# Minibinder design against pyridoxamine 5'-phosphate oxidase

The target was pyridoxamine 5'-phosphate oxidase from Georgenia.

Target sequence: MSLEVLGPRACRRLLDQVSVAWLAHCADGAAHMVPVNVAVHGTEVVVRSAYGRSLTAVVEGRLLTIAAGDFDEETRTGWSVTVTGRAHLIGDELVNPGAPTVDVWADLTSTVPVAVPMTTVTGRRVRR

Starting binder sequence: DKPATFEKNEDDSEKLIDQIAQAAMSKARPITSPEIIQMFREQARDIAEALIEFIREIKAARAN

The predicted pose of the binder on its target:
Amino acid sequence: MSLEVLGPRACRRLLDQVSVAWLAHCADGAAHMVPVNVAVHGTEVVVRSAYGRSLTAVVEGRLLTIAAGDFDEETRTGWSVTVTGRAHLIGDELVNPGAPTVDVWADLTSTVPVAVPMTTVTGRRVRR
Amino acid sequence: DKPATFEKNEDDSEKLIDQIAQAAMSKARPITSPEIIQMFREQARDIAEALIEFIREIKAARAN
């Protein structure tokens, strides 16, 4: 078995196959890892989290790390992809230019999309 | 899956790496392949290094 270092295209393809990943950040002198929904859009990862954590207040303009991976013990294979980039907020106006106002009961209270550019991408794969 | 919060000992990077690796390997069944374990431990190191960089940025921003 060998541990292969992946290039950026392979990392993007693998990351595009999952809808849940870890978001890593620091707050109040502690490290936090929370599960988030992810979607790859171009060279960015769009992230949504439950509103109660208020990740947008912590992560806007800061380095943010997304960590994904999977494995199969039967085939002894697995992969990991880690993305670090400086996060920025995505407003509903940017997503729906000229569209009607956003749905008031869902979008502002439960999902605030954050985009993470894939500035630093590392990936590894176990294969035989 | 529920959020995971790690100890707030900000200067203990080895504990941070261990906690991150445990979270990344926390699956329905144990991981026994040494190379899969190594893969996730290398990912944990990458995550810990990024978090240390976040701490440096926060401290620099507060100094301004």

All structures and effects on binding were computed, not measured.

## 1. I20Y, P34D and F54L

Computed binding went far down from the starting design with I20Y, P34D and F54L. Binder I20, in the first helix, had rested against target M33. In the second helix, binder P34 had grazed target R76 and binder F54 had covered target L63. The candidate could not be placed reliably on the target, so no one mutation could be blamed. The starting design remained the current lead.

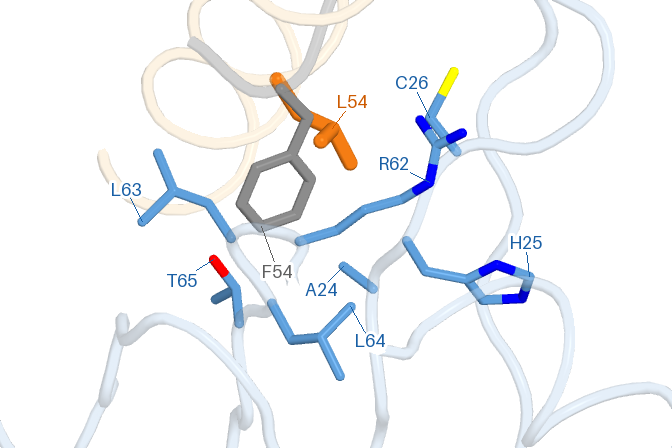
F54L near target C26 and L63, with the old side chain in gray, the new one in orange and target residues in blue. In every panel, a dashed line is a polar contact in that particular model; the text goes by what most predictions agree on, which may be fewer bonds.

## 2. F6H, K8Q and F54I

The candidate carrying F6H, K8Q and F54I came out behind in the prediction. Binder F6, on a short strand, had paired its backbone with target A31 while its ring met target A31 and M33. Binder K8 had touched target G29. A more polar histidine may have suited the nonpolar patch less well, but with an uncertain pose and position 54 also changed, the cause stayed open.

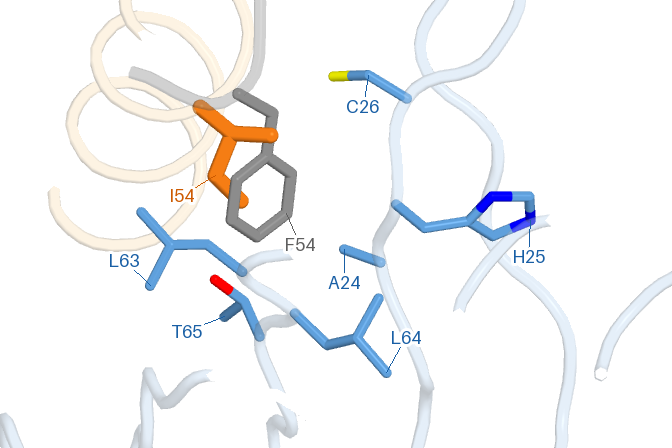
F54I beside target C26, L63 and T65.

## 3. K27R, P30V and D46F

Together, K27R, P30V and D46F were predicted to be highly deleterious. In the binder loop between the helices, K27 had contacted target F71 and P30 had skimmed target E73. Binder D46 had formed a hydrogen bond with target T122 and a salt bridge with target R124. A phenylalanine side chain can make neither, which may have contributed, although no dependable complex emerged.

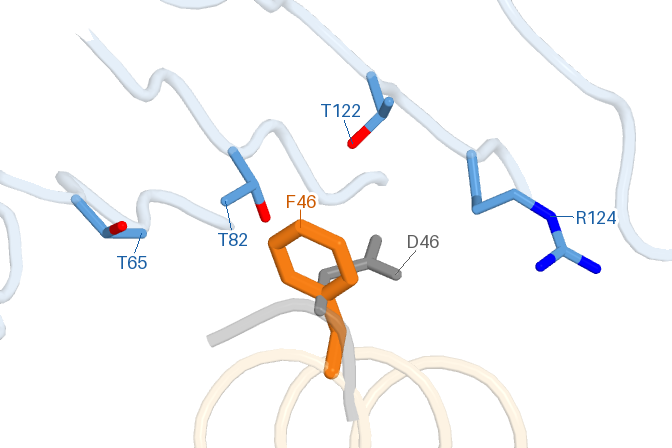
D46F with target T82, T122 and R124.

## 4. D46A

On its own, D46A was expected to reduce affinity greatly. Alanine removed the carboxylate that had engaged target T122 and R124, and the binder's placement became uncertain. Since no bulk was added, the starting design probably depended on those polar interactions.

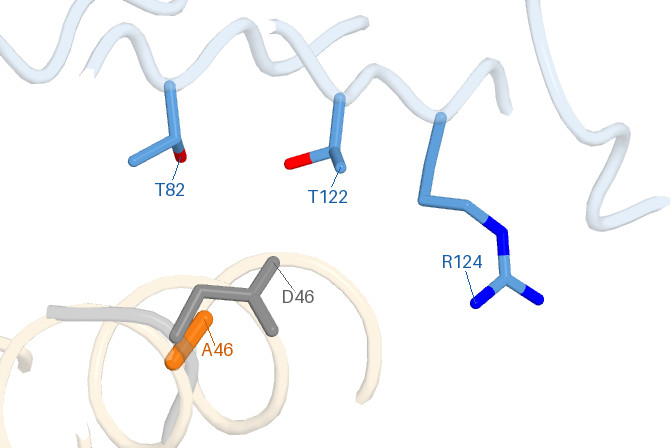
D46A facing target T82, T122 and R124.

## 5. S33Q, E35L and L51R

Combining S33Q, E35L and L51R sent computed binding sharply down. The backbone of binder S33 had hydrogen-bonded to target E73, binder E35 had touched target M1 and V126, and binder L51 had sat against target A24, H25 and C26. Burying a charged arginine at that last site was a plausible cost, but there was no trustworthy pose to confirm it.

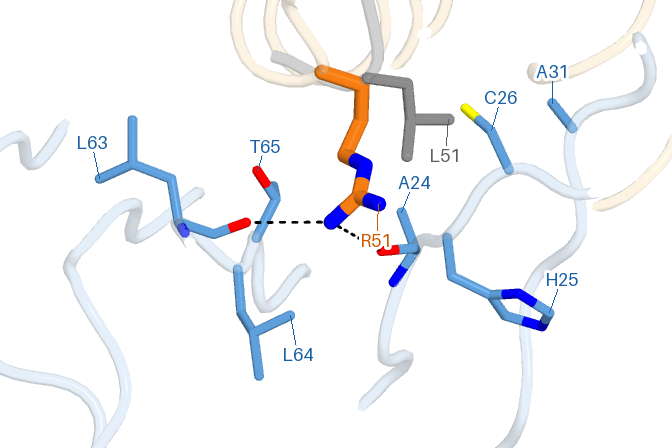
L51R near target A24, H25 and C26.

## 6. P30K, T32W and I36V

The mutations P30K, T32W and I36V were predicted to be severely damaging as a set. Binder P30 had made little contact, but binder T32 had hydrogen-bonded to target E73, and binder I36 had leaned on target F71 and R76. Tryptophan replaced a small hydroxyl-bearing side chain with a large ring, and valine shortened a nonpolar one. Either could have mattered, and the binding mode was unresolved.

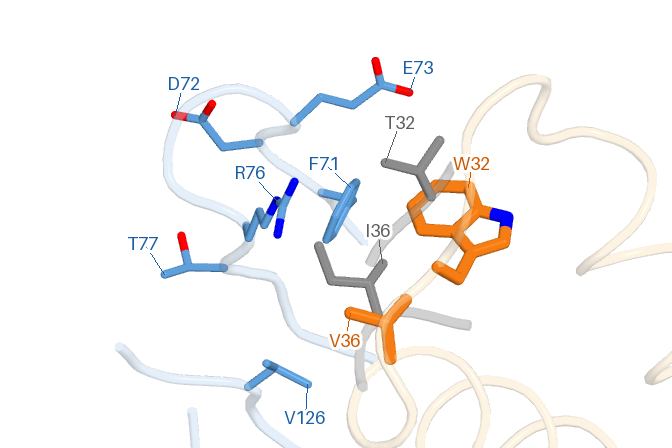
I36V and T32W with target F71, E73 and R76.

## 7. F54G

With F54G alone, computed binding went up, and this candidate became the current lead. The ring had contacted target L63, whereas glycine only brushed target C26. Elsewhere, binder L51 reached target A31, binder I58 reached target C26, and binder S33 gained a hydrogen bond to target R76. Glycine usually destabilizes a helix, but removing the side chain may have let this one settle better against the target. The earlier leucine and isoleucine had kept considerable bulk here, though neither was tested alone.

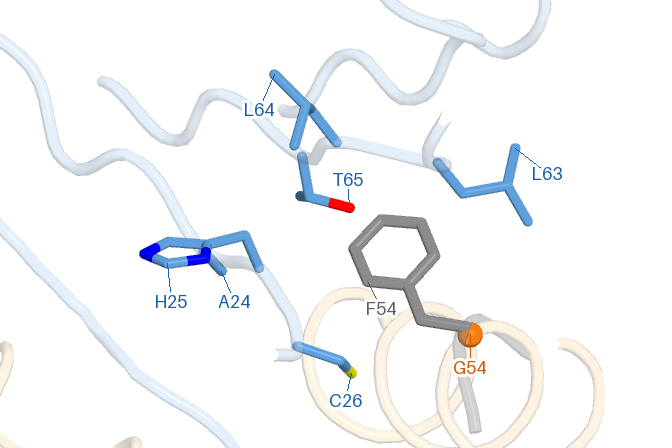
F54G next to target C26 and L63.

## 8. E35S, F40I and L51F

Adding E35S, F40I and L51F left the design behind the current lead in the prediction. Binder S35 still met target V126, and binder I40 still met target F71. The larger binder F51 gave up target C26 and extended to target H32 and M33. Meanwhile, binder I20 lost target M33, and binder R29 lost polar contacts with target D70 and F71. The new ring may have displaced the first helix, but its effect was not isolated.

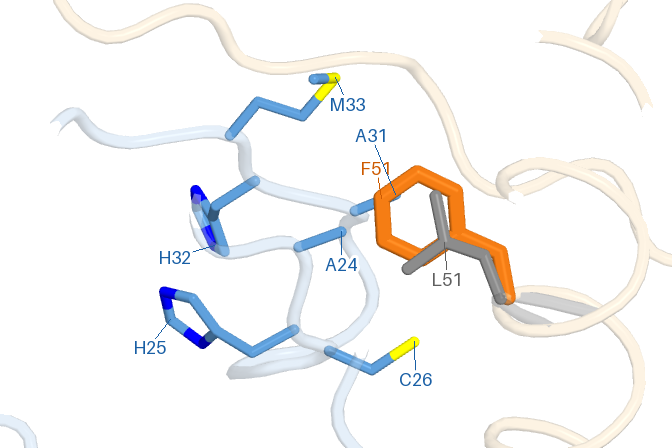
L51F among target A24, H25, H32 and M33.

## 9. A24L

The binder mutation A24L was expected to enhance affinity and was carried forward. Alanine, in the first helix, had scarcely reached target W22, while leucine lay against both W22 and M33 of the target. Covering these hydrophobic side chains probably outweighed the loss of a contact between binder M39 and target R124.

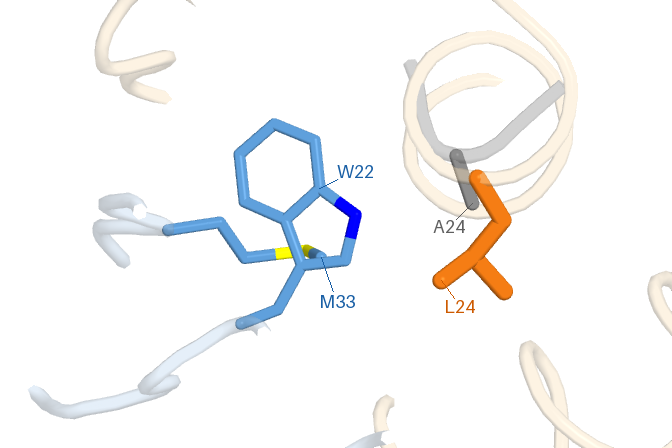
Binder A24L beside target W22 and M33.

## 10. A28Y, S33D and I58E

The candidate with A28Y, S33D and I58E came out ahead in the prediction and became the current lead. Binder A28 had lacked a stable contact, but tyrosine lay against target D70 and F71 and hydrogen-bonded to the latter's backbone. Binder D33 exchanged serine's hydrogen bonds with target E73 for salt bridges with target R76 and R128, a good charge match.

Binder I58 had touched target C26. Glutamate instead hydrogen-bonded to the backbone of target D28 and G29, despite the like charge on D28. Binder K27, T32 and I36 lost contacts as well, so the net gain could not be assigned to one mutation.

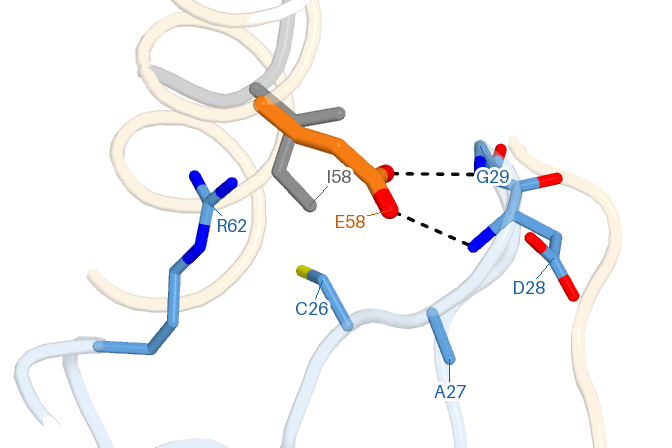
I58E by target A27, D28, G29 and R62.

## 11. F6L, E35Q and E57A

F6L, E35Q and E57A were jointly predicted to be neutral and were not kept. Binder L6 lost the hold on target A31 and M33, and the binder's N-terminus shed contacts too. Binder Q35 made a hydrogen bond to target R128 in place of a salt bridge, and binder A57 gave up the salt bridge to target R86. These losses did not explain the unchanged outcome.

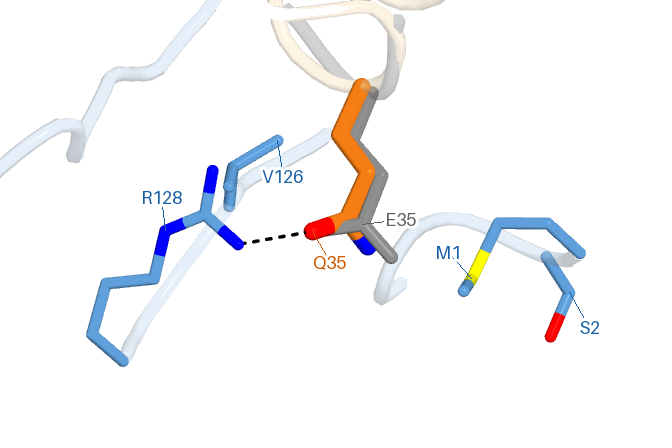
E35Q with target M1, V126 and R128.

## 12. P3I

Computed binding stayed about level with P3I, leaving the current lead in place. Proline, just before the binder strand, had touched target V34 and P35. Isoleucine retained only V34, and binder D1 lost its backbone hydrogen bond to target Y51. These peripheral contacts seemed to contribute little.

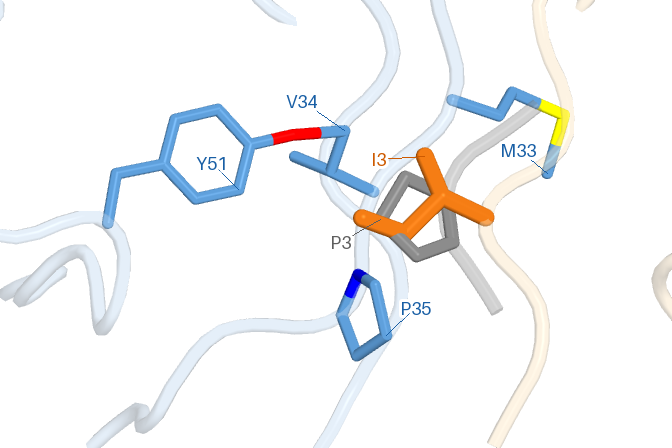
P3I near target V34, P35 and Y51.

## 13. E35Y, F40M and A50L

The combination of E35Y, F40M and A50L was predicted to be deleterious. Binder Y35 stayed against target M1 and V126 but lacked the salt bridge to target R128, and binder M40 largely lost the contact that phenylalanine had made with target F71. Binder L50 reached target T65 and T84 better than alanine had, and binder M39 and E42 gained contacts with target R124. Those additions apparently did not offset the lost charge pair and aromatic packing.

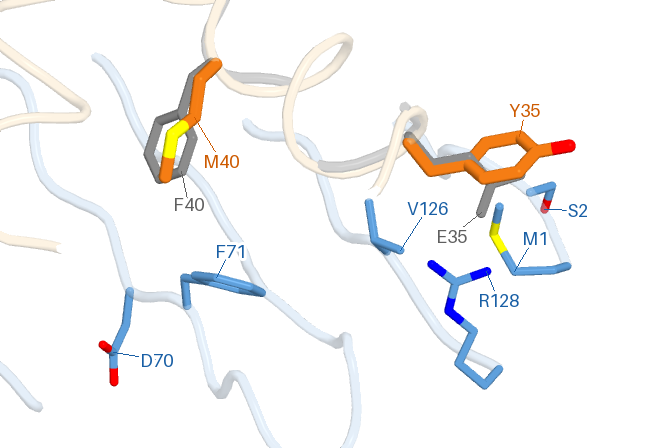
E35Y and F40M with target F71, V126 and R128.

## 14. D46A

Made again, now in the current lead, D46A was predicted to be tolerated, with no clear change, and was not retained. Here the aspartate had hydrogen-bonded to target T122 without bridging to target R124. Alanine lost that bond and only grazed target T82, while binder E42 formed a salt bridge with target R124. That compensation, or the contacts added since the start, may explain the contrast with candidate 4.

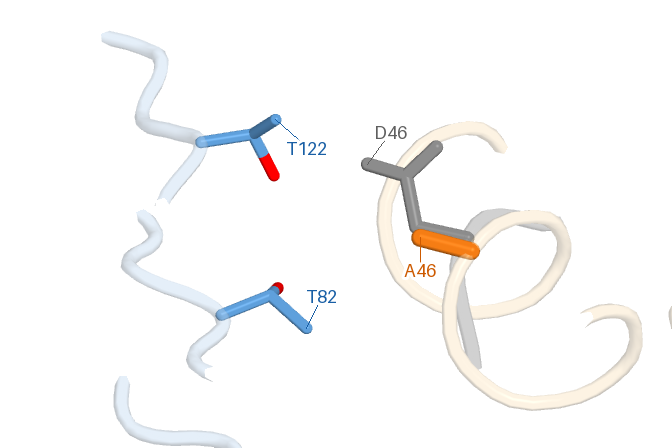
D46A beside target T82 and T122.

## 15. F6Y, I20D and D46S

After F6Y, I20D and D46S, computed binding went steeply down. Neither Y6 nor D20 of the binder held a lasting contact, and the binder's N-terminus let go of target V34, P35 and Y51. Binder S46 lost the bond to target T122, a loss that had been tolerated with alanine. Placing a charged aspartate against hydrophobic target M33 was a likely cause, although it was not tested separately.

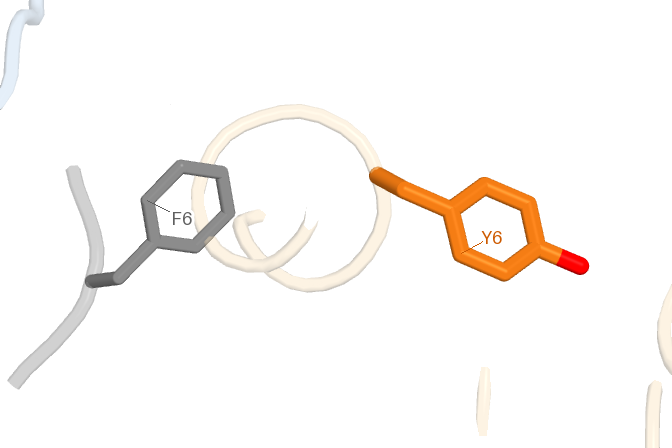
F6Y, with the old binder laid onto the new pose and no target residue close enough to draw.

## 16. D1M, I20V and R29E

The candidate bearing D1M, I20V and R29E came out about even in the prediction and was set aside. Binder M1 traded a backbone hydrogen bond with target Y51 for a nonpolar patch formed by target V20, A21, W22 and P35. Binder V20 preserved the contact with target M33, and binder position 29 remained marginal to target E73. The effects may have been small or may have cancelled.

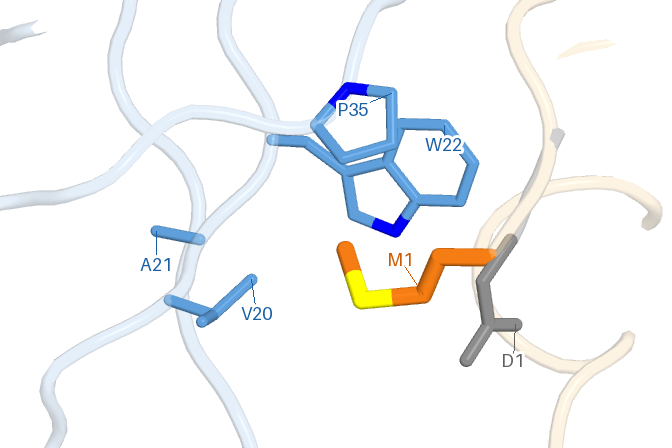
D1M at target V20, A21, W22 and P35.

## 17. D1M, F6Y and K8I

D1M, F6Y and K8I were predicted to be advantageous together, and all three entered the current lead. Binder M1 again occupied the patch around target W22, a residue that binder A23 now touched too. Binder Y6 kept the backbone pairing with target A31 and the contact with target M33, so tyrosine could fit here with binder I20 intact. Binder I8 settled against target A30 and A31, where lysine had held no stable contact. Broader hydrophobic coverage was a reasonable explanation, with the individual shares unknown.

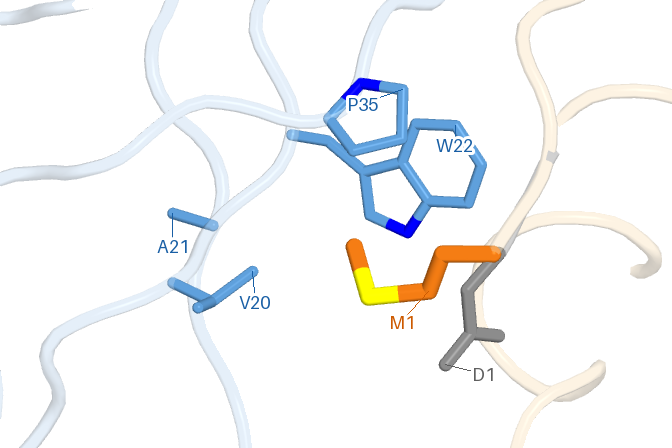
D1M alongside target V20, A21, W22 and P35.

## 18. M1W, I8N and I55Y

Introducing M1W, I8N and I55Y was expected to reduce affinity, so the current lead stood. All three binder positions kept their partners, including target C26 and G29 for position 55. Binder A23 lost target W22, while binder E58 gained a contact with target D28. These small shifts explained little, though larger rings or a polar asparagine may have fitted less well.

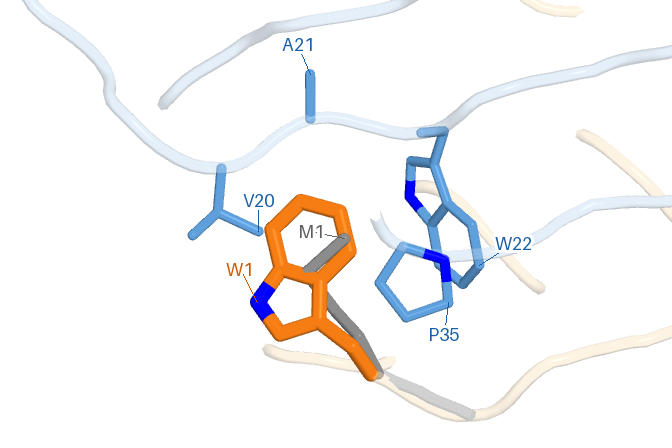
M1W against target V20, A21, W22 and P35.

## Final design and what the predictions favored

Candidate 17 was the best overall, far ahead of the start in predicted binding. It carried D1M, F6Y, K8I, A24L, A28Y, S33D, F54G and I58E.

Final binder sequence: MKPATYEINEDDSEKLIDQIAQALMSKYRPITDPEIIQMFREQARDIAEALIEGIREEKAARAN

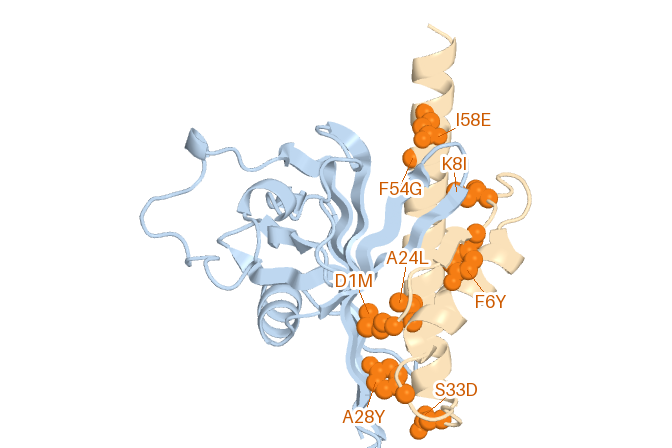
The final complex, with the target in pale blue, the binder in pale orange and side chains that differ from the start as orange spheres.

The predictions favored nonpolar coverage of the target surface around W22, A31 and M33. The binder supplied this with M1, I8, I20, L24 and an aromatic ring at position 6, while its A4 and Y6 paired backbones with the target strand. Target F71 was surrounded by binder Y28, I31, I36 and F40. Along the second helix, binder M39, I47 and L51 added hydrophobic contacts, and binder Q43 hydrogen-bonded to target A68, V81 and T82, although positions 39, 43 and 47 were never varied.

Acidic binder residues suited the target's arginines: D33 faced target R76 and R128, E35 faced target R128, D46 faced target R124, and E58 faced target R62. The need for binder D46 depended on the rest of the design.

Only F54G and A24L were predicted to be beneficial in isolation, supporting minimal bulk at binder position 54 and a larger aliphatic side chain at 24. Less directly, the combined mutations argued against charge at binder positions 20 and 51, larger rings at 1, 51 and 55, and loss of the aromatic ring at 40.